# Binder variants against a Streptococcus mitis glycosyltransferase

The target was a glycosyltransferase from Streptococcus mitis.

Target sequence: MFEEKKFQLRKEYHIPEDCLVVGQVSRLYEKQKNQSFCVKVFSEIVKKEPNSRLVFIGREDTSFLENVAKEYGVEDKVIFTGLTTNVEKMLNLLDVFFFPSHFEGLPIVLIEAQANGLPVVTANHLPDAKILDNYDNSLSLNDSLEDWADKILSFRDHRELDTEKVKQLIDENGYEIESATKQLEKLFNE

Starting binder: SPELLVMVARLAIQIHQLVAEAQREVKQLARRGYDVTELKGLYLAEFNRMRDEYDRVKRRYQNQ

The two are predicted to dock like this:
Amino acid sequence: MFEEKKFQLRKEYHIPEDCLVVGQVSRLYEKQKNQSFCVKVFSEIVKKEPNSRLVFIGREDTSFLENVAKEYGVEDKVIFTGLTTNVEKMLNLLDVFFFPSHFEGLPIVLIEAQANGLPVVTANHLPDAKILDNYDNSLSLNDSLEDWADKILSFRDHRELDTEKVKQLIDENGYEIESATKQLEKLFNE
Amino acid sequence: SPELLVMVARLAIQIHQLVAEAQREVKQLARRGYDVTELKGLYLAEFNRMRDEYDRVKRRYQNQ
Repeated sequence: MFEEKKFQLRKEYHIPEDCLVVGQVSRLYEKQKNQSFCVKVFSEIVKKEPNSRLVFIGREDTSFLENVAKEYGVEDKVIFTGLTTNVEKMLNLLDVFFFPSHFEGLPIVLIEAQANGLPVVTANHLPDAKILDNYDNSLSLNDSLEDWADKILSFRDHRELDTEKVKQLIDENGYEIESATKQLEKLFNE
Repeated sequence: SPELLVMVARLAIQIHQLVAEAQREVKQLARRGYDVTELKGLYLAEFNRMRDEYDRVKRRYQNQ
């Protein structure tokens, strides 16, 4: 079941039992994704929850973020998974999806995270992708690192496990294909 | 399973993006006087392929 899949996946990445795991799926691109902010906020999380890990699921050079993690004293708790071809599986590593980008279009990964039932903490200047009640975009990048840490901690154990509820909410928010089918048919009728 | 639902959502978004692209590209070329019949056919074929995959994954999700 879900807990069993999560447990086995976390063992593969040497994540301790009963660990709070926060992170994201994205390319490692600081200018857009603001991953150094993730590391700084995570250092505040560790002060309150020492048994926690920050996971970056993605590719690119990790050296910049490794140096930031060392500067903030959390290098032994930050994990870089590398490239994955299976985002839907890797989302099971996380307890809270943390996405404080400087800018985005519509980030598909925020919809994928919510389809997983995963709580999402993101910034109020990004396009609103809210589907589930455990999605929070109330914070600004100018809010304190501790405010971000407290918000993330408040979503621990708040994964939505009712997949039928999630499916219904996705459909209600326009992520069903009936309307797309009608739009394409209209185009063919000129 | 949550994994199948993630796949369903991703495919739905990709289908919406394809249709939006088709609308934009067909309208732009039609305004310039080009014959868009073949372009429409290519978009329909791609839409049908993605819809078939969406339906397969959705059925797998429903059968759990």

All structures and outcomes here were computed predictions, and none was tested by experiment.

Trial 1. The edits L5F and A12K were made in the binder's first helix. L5 had rested against target T163, V166, K167 and I170, while A12 had grazed target Y175 and I177. After the edits, the binder showed a predicted loss in affinity relative to the start, which remained the running best. F5 traded target T163 for A115, K12 formed a salt bridge with target D171, and binder Y61 lost its contacts. The larger side chains may have shifted the binder's seating, though neither could be blamed alone.

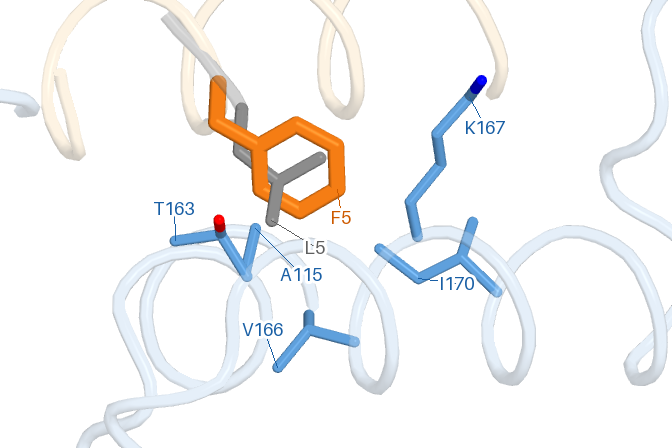
L5F near target A115, T163, V166, K167 and I170, with the old side chain gray, the new one orange and target residues blue. Throughout, dashed lines are the polar contacts of just the one model drawn; the text goes by what most predictions agree on, which may be fewer bonds.

Trial 2. K27R changed a first-helix lysine that had made no lasting contact with the target. It yielded a binder predicted to grip more firmly than the running best, and it was carried forward. R27 lay against target L187 and formed a salt bridge with target E190. Arginine's longer reach and broad charged head probably let it engage both where lysine had not.

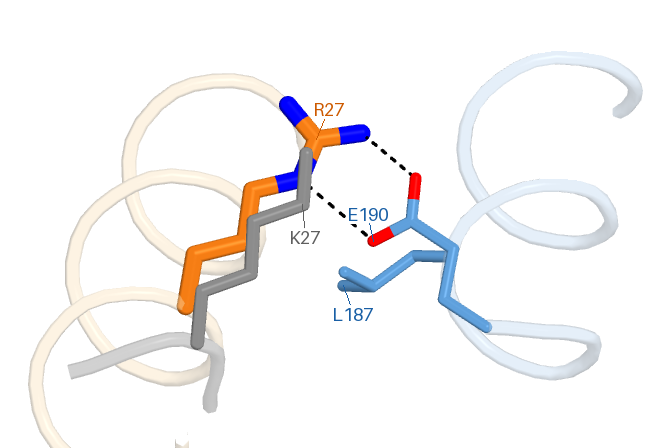
K27R beside target L187 and E190.

Trial 3. A12I and R27Q changed two first-helix residues, the alanine near target Y175 and I177 and the arginine on target L187 and E190. Once both were in the sequence, predicted affinity was lower, and neither was kept. I12 lay against target Y175 and E176, but Q27 found no stable partner. Losing the salt bridge was a likely cost, although the added bulk at position 12 may also have mattered.

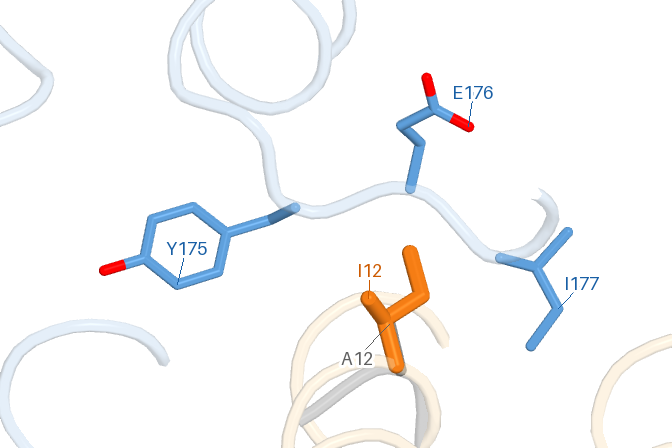
A12I with target Y175, E176 and I177.

Trial 4. L44K and Y61F were made in the second helix. L44 had touched target F188, and Y61 had lain against and hydrogen-bonded to target T163 and E164. After these edits, the binder showed a computed gain in affinity over the running best, and both were kept. K44 still touched target F188, presumably through its hydrocarbon stem. F61 gave up the hydrogen bonds but rested on target T163, E164 and K167, and binder V8 also reached that lysine. The tyrosine hydroxyl appeared dispensable, but the gain could not be assigned to either edit.

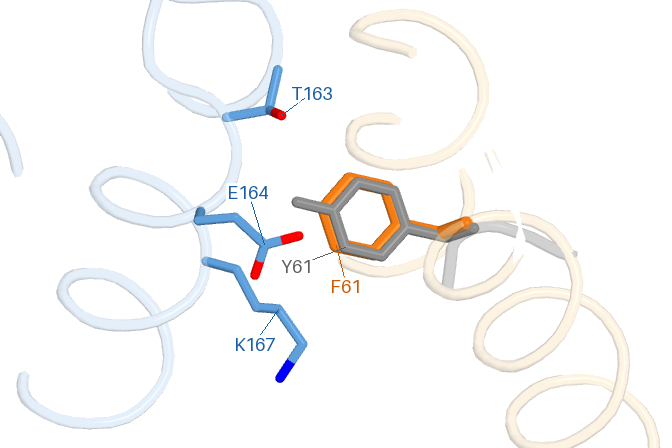
Y61F beside target T163, E164 and K167.

Trial 5. M7N and V19I altered the first helix, where M7 had touched target E88 and V19 had sat against target A180, Q183 and L184. They yielded a binder expected to hold less firmly than the running best and were dropped. Both new residues kept those partners, and N7 added a hydrogen bond to target E88. Elsewhere, binder R51 lost a salt bridge with target E178, and binder V8 and H16 lost packing. The larger isoleucine may have nudged the binder out of position.

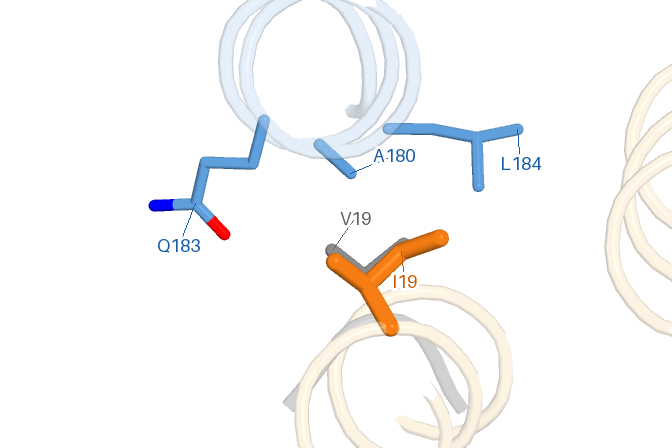
V19I with target A180, Q183 and L184.

Trial 6. Q17S shortened a first-helix residue that had only brushed target I108. With it in the sequence, predicted affinity was about unchanged, and the running best stood. S17 made no persistent contact, suggesting that the glutamine had contributed little.

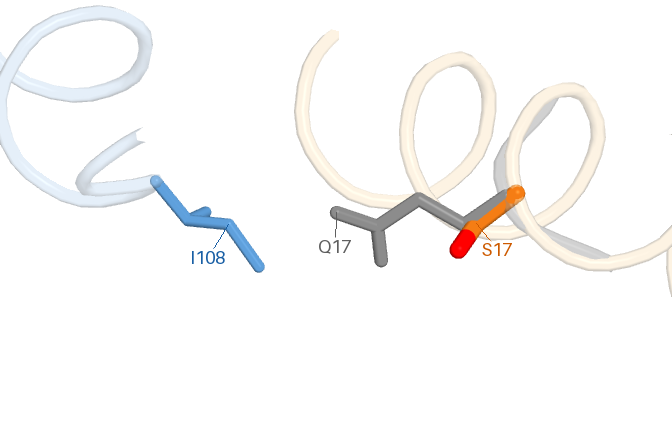
Q17S near target I108.

Trial 7. E25I replaced a first-helix glutamate that had no regular partner on the target. After the edit, the binder showed approximate parity in modelled affinity with the running best, and the edit was not kept. I25 also stayed clear of the target, which probably explained why exchanging a charge for a hydrophobic group mattered so little.

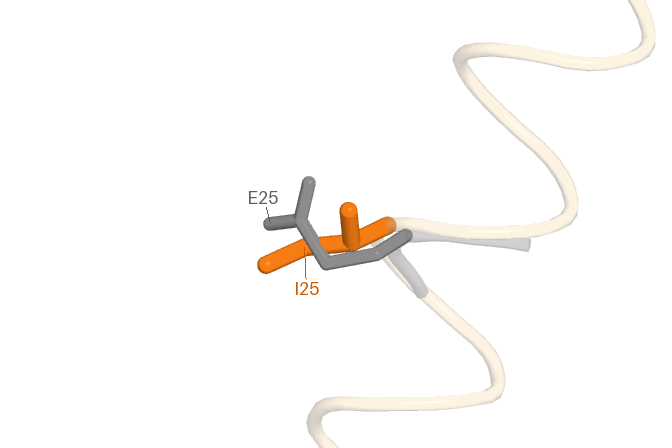
E25I, with no target residue near enough to be drawn.

Trial 8. M7Y and R27G changed the first-helix methionine on target E88 and the arginine on target L187 and E190. The pair yielded a binder predicted to grip less firmly than the running best and was set aside. Y7 still touched target E88, whereas G27 lost both of the arginine's partners. That loss, together with glycine's tendency to destabilize helices, offered a plausible cause without excluding a cost from the tyrosine.

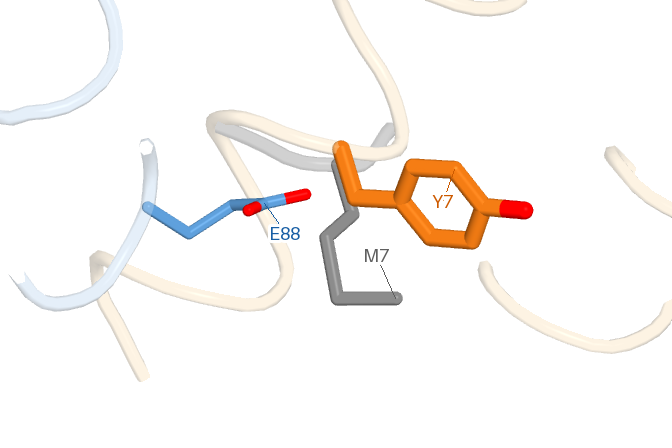
M7Y beside target E88.

Trial 9. E3A and F47L placed one edit in each helix. E3 had touched target E88 and K89 and hydrogen-bonded to target N92, while F47 had covered target T181 and L184. Once the edits were in, computed affinity was lower, and the running best stood. A3 retained only target E88, and L47 only target L184. Either the missing hydrogen bond or the smaller hydrophobic footprint could have accounted for the decline.

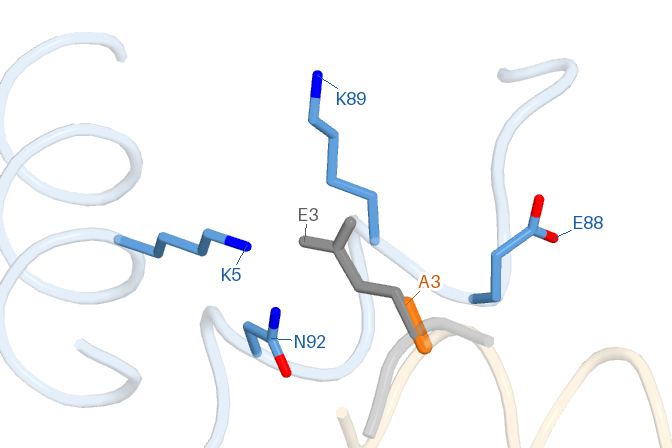
E3A with target K5, E88, K89 and N92.

Trial 10. A12D and I15R were made a turn apart in the first helix. A12 had skimmed target Y175 and I177, and I15 had leaned on the same isoleucine. After the edits, the binder showed a large predicted loss in affinity relative to the running best, and both were discarded. D12 and R15 each lay against target I177, while binder R51 lost its hold on target I177 and E178. Placing charged groups against a hydrophobic side chain probably stripped them of water without adequate compensation.

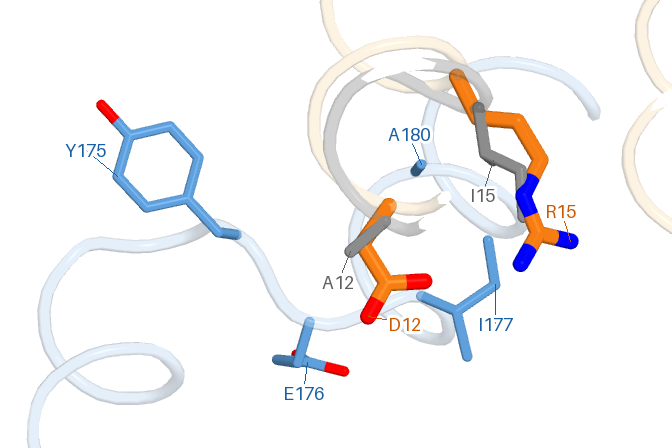
A12D and I15R with target Y175, E176, I177 and A180.

Trial 11. E3D and Q23N each shortened a first-helix side chain by one carbon. E3 had engaged target E88, K89 and N92, and Q23 had lightly touched target Q183 and L187. They yielded a binder expected to grip about as firmly as the running best and were not carried forward. D3 let go of target K89 but kept target E88 and the hydrogen bond to N92, while N23 settled against target L187. Preserving the polar groups apparently preserved most of their function.

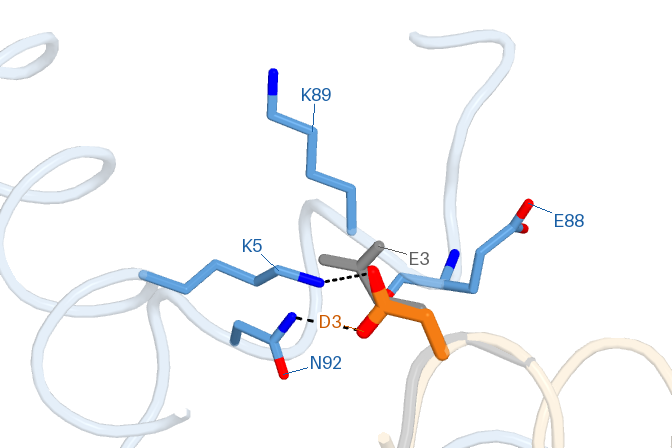
E3D beside target K5, E88, K89 and N92.

Trial 12. K40V and Y54F altered the second helix. K40 had touched target F188 and hydrogen-bonded to the backbone of target E190, and Y54 had rested on target I177. With both in the sequence, predicted affinity was much lower, and neither was kept. Both new residues retained their packing partners, but the backbone hydrogen bond disappeared, as did the salt bridge from binder R51 to target E178 and some packing by binder V8 and H16. These losses and valine's weak helix preference may have contributed, though they did not clearly explain so large a drop.

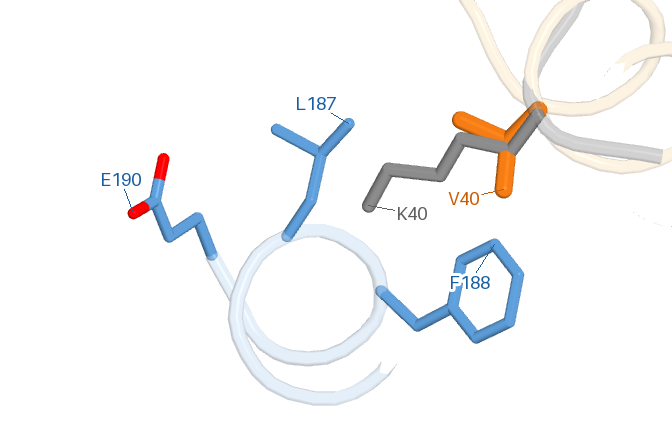
K40V with target L187, F188 and E190.

Trial 13. A12Y and K44Y put a tyrosine in each helix, replacing the alanine near target Y175 and I177 and the lysine on target F188. After these edits, the binder showed a large computed loss in affinity, leaving the running best in place. Y12 spread across target G174 to I177 and hydrogen-bonded to the backbone there, while Y44 met target L184 instead of F188. Binder L5 lost target A115 and T163, and binder V8 lost target K167. Accommodating the rings may have pried the start of the first helix away, outweighing the new contacts.

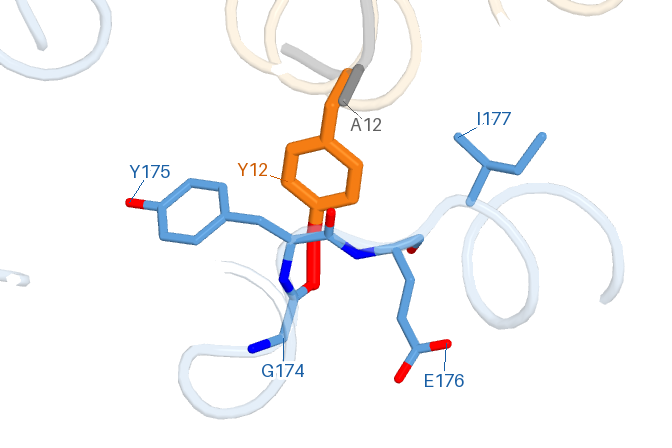
A12Y with target G174, Y175, E176 and I177.

Trial 14. I13V trimmed a first-helix residue nestled among target I108, I111 and Y175. It yielded a binder predicted to grip more firmly than the running best, and it was carried forward. V13 kept the same partners, so the contacts alone did not explain the gain. The smaller branched side chain may have fitted this hydrophobic site with less strain.

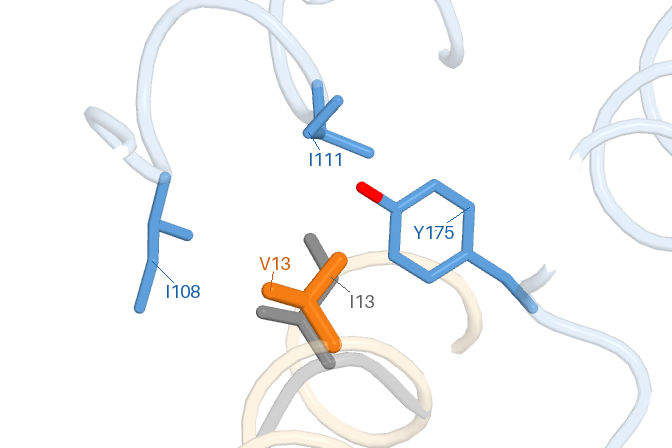
I13V among target I108, I111 and Y175.

Trial 15. E3D in the first helix was paired with K58L in the second. E3 had engaged target E88, K89 and N92, and K58 had lain close to target K167. Once both edits were in the sequence, modelled affinity was higher, and this variant became the running best. D3 kept target E88 and N92, L58 just grazed target K167, and binder P2 gained contact with target F2 and N116. Relief of repulsion between the lysines was a plausible reason, since the earlier pair containing E3D had been neutral, but K58L was never tested alone.

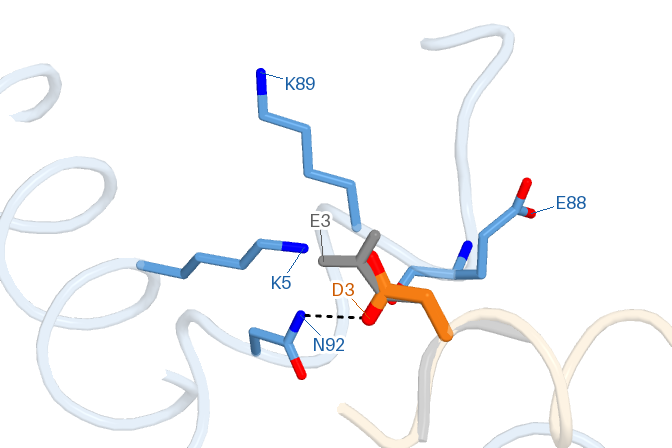
E3D with target K5, E88, K89 and N92.

Trial 16. V13I and H16D changed the middle of the first helix. V13 had sat among target I108, I111 and Y175, while H16 had touched target Y175 and A180 and hydrogen-bonded to the backbone of target E176. After the edits, the binder showed a predicted loss in affinity relative to the running best, and both were dropped. I13 kept the same neighbors, but D16 managed only a faint contact with target A180. Restoring isoleucine presumably undid the earlier gain, and the short, acidic aspartate probably added a cost by giving up histidine's interactions.

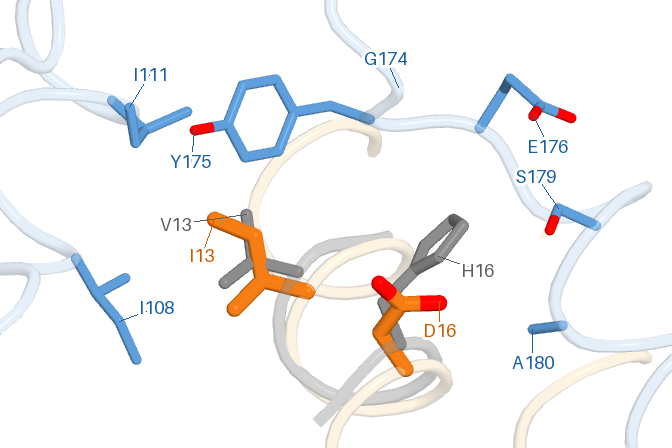
V13I and H16D with target I108, I111, G174, Y175, E176, S179 and A180.

Trial 17. A22W changed a first-helix residue at the fringe of target L184 and L187, and Y54Q changed the second-helix tyrosine on target I177. They yielded a binder expected to grip far less firmly than the running best, and neither was kept. W22 gained no real packing despite its size, and Q54 scarcely reached target I177. Binder V19 also lost target A180, and binder R51 lost its salt bridge. Uncovering the isoleucine, making room for tryptophan, or both may have been responsible.

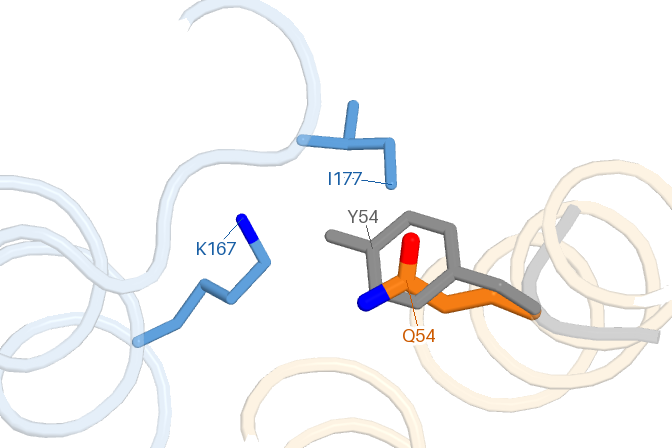
Y54Q near target K167 and I177.

The best design overall came from trial 15 and carried E3D, I13V, K27R, L44K, K58L and Y61F. Its predicted binding was far better than that of the start, and its interface was modelled with confidence.

Final binder: SPDLLVMVARLAVQIHQLVAEAQREVRQLARRGYDVTELKGLYKAEFNRMRDEYDRVLRRFQNQ

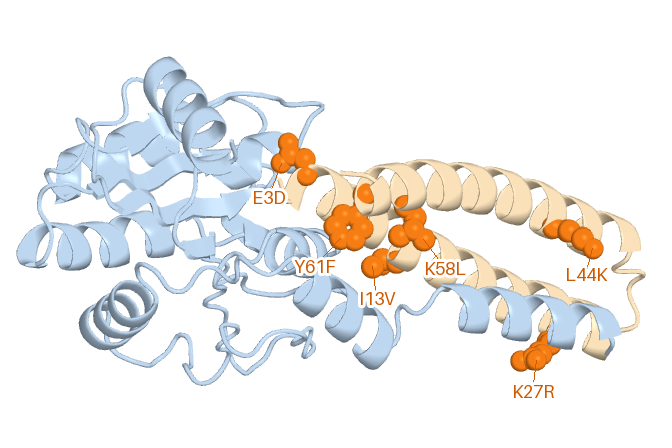
The whole final complex, with the target pale blue, the binder pale orange and the side chains that differ from the start as orange spheres.

The predictions favored a largely hydrophobic face along the binder's first helix. Binder L5 lay against target V166 and I170, binder V6 against target L91 and A115, and binder V19 against target A180 and L184. Valine was preferred to isoleucine at binder position 13, beside target I108, I111 and Y175. Binder I15 and Y54 covered target I177, and binder F47 and F61 supplied aromatic packing near target L184 and K167, respectively.

Around that face, the predictions favored well-placed polar groups, most clearly arginine at binder position 27, reaching target E190. The best design also used binder D3 for a hydrogen bond to target N92, binder H16 for one to the target E176 backbone, and binder K40 and K44 against target F188. Binder R10 formed salt bridges with target E88 and E112, and binder R51 with target E178, though neither arginine was varied.

The predictions disfavored variants with bulk or charge at binder position 12, charge against target I177, or replacements for binder H16, R27, K40, F47 or Y54. They also leaned toward an uncharged residue at binder position 58, near target K167. These cautions rested on paired edits, so individual blame remained uncertain. Extra contacts at one position often accompanied weaker predicted binding when others were lost, and the favored side chains were those that fitted without disturbing the rest of the interface.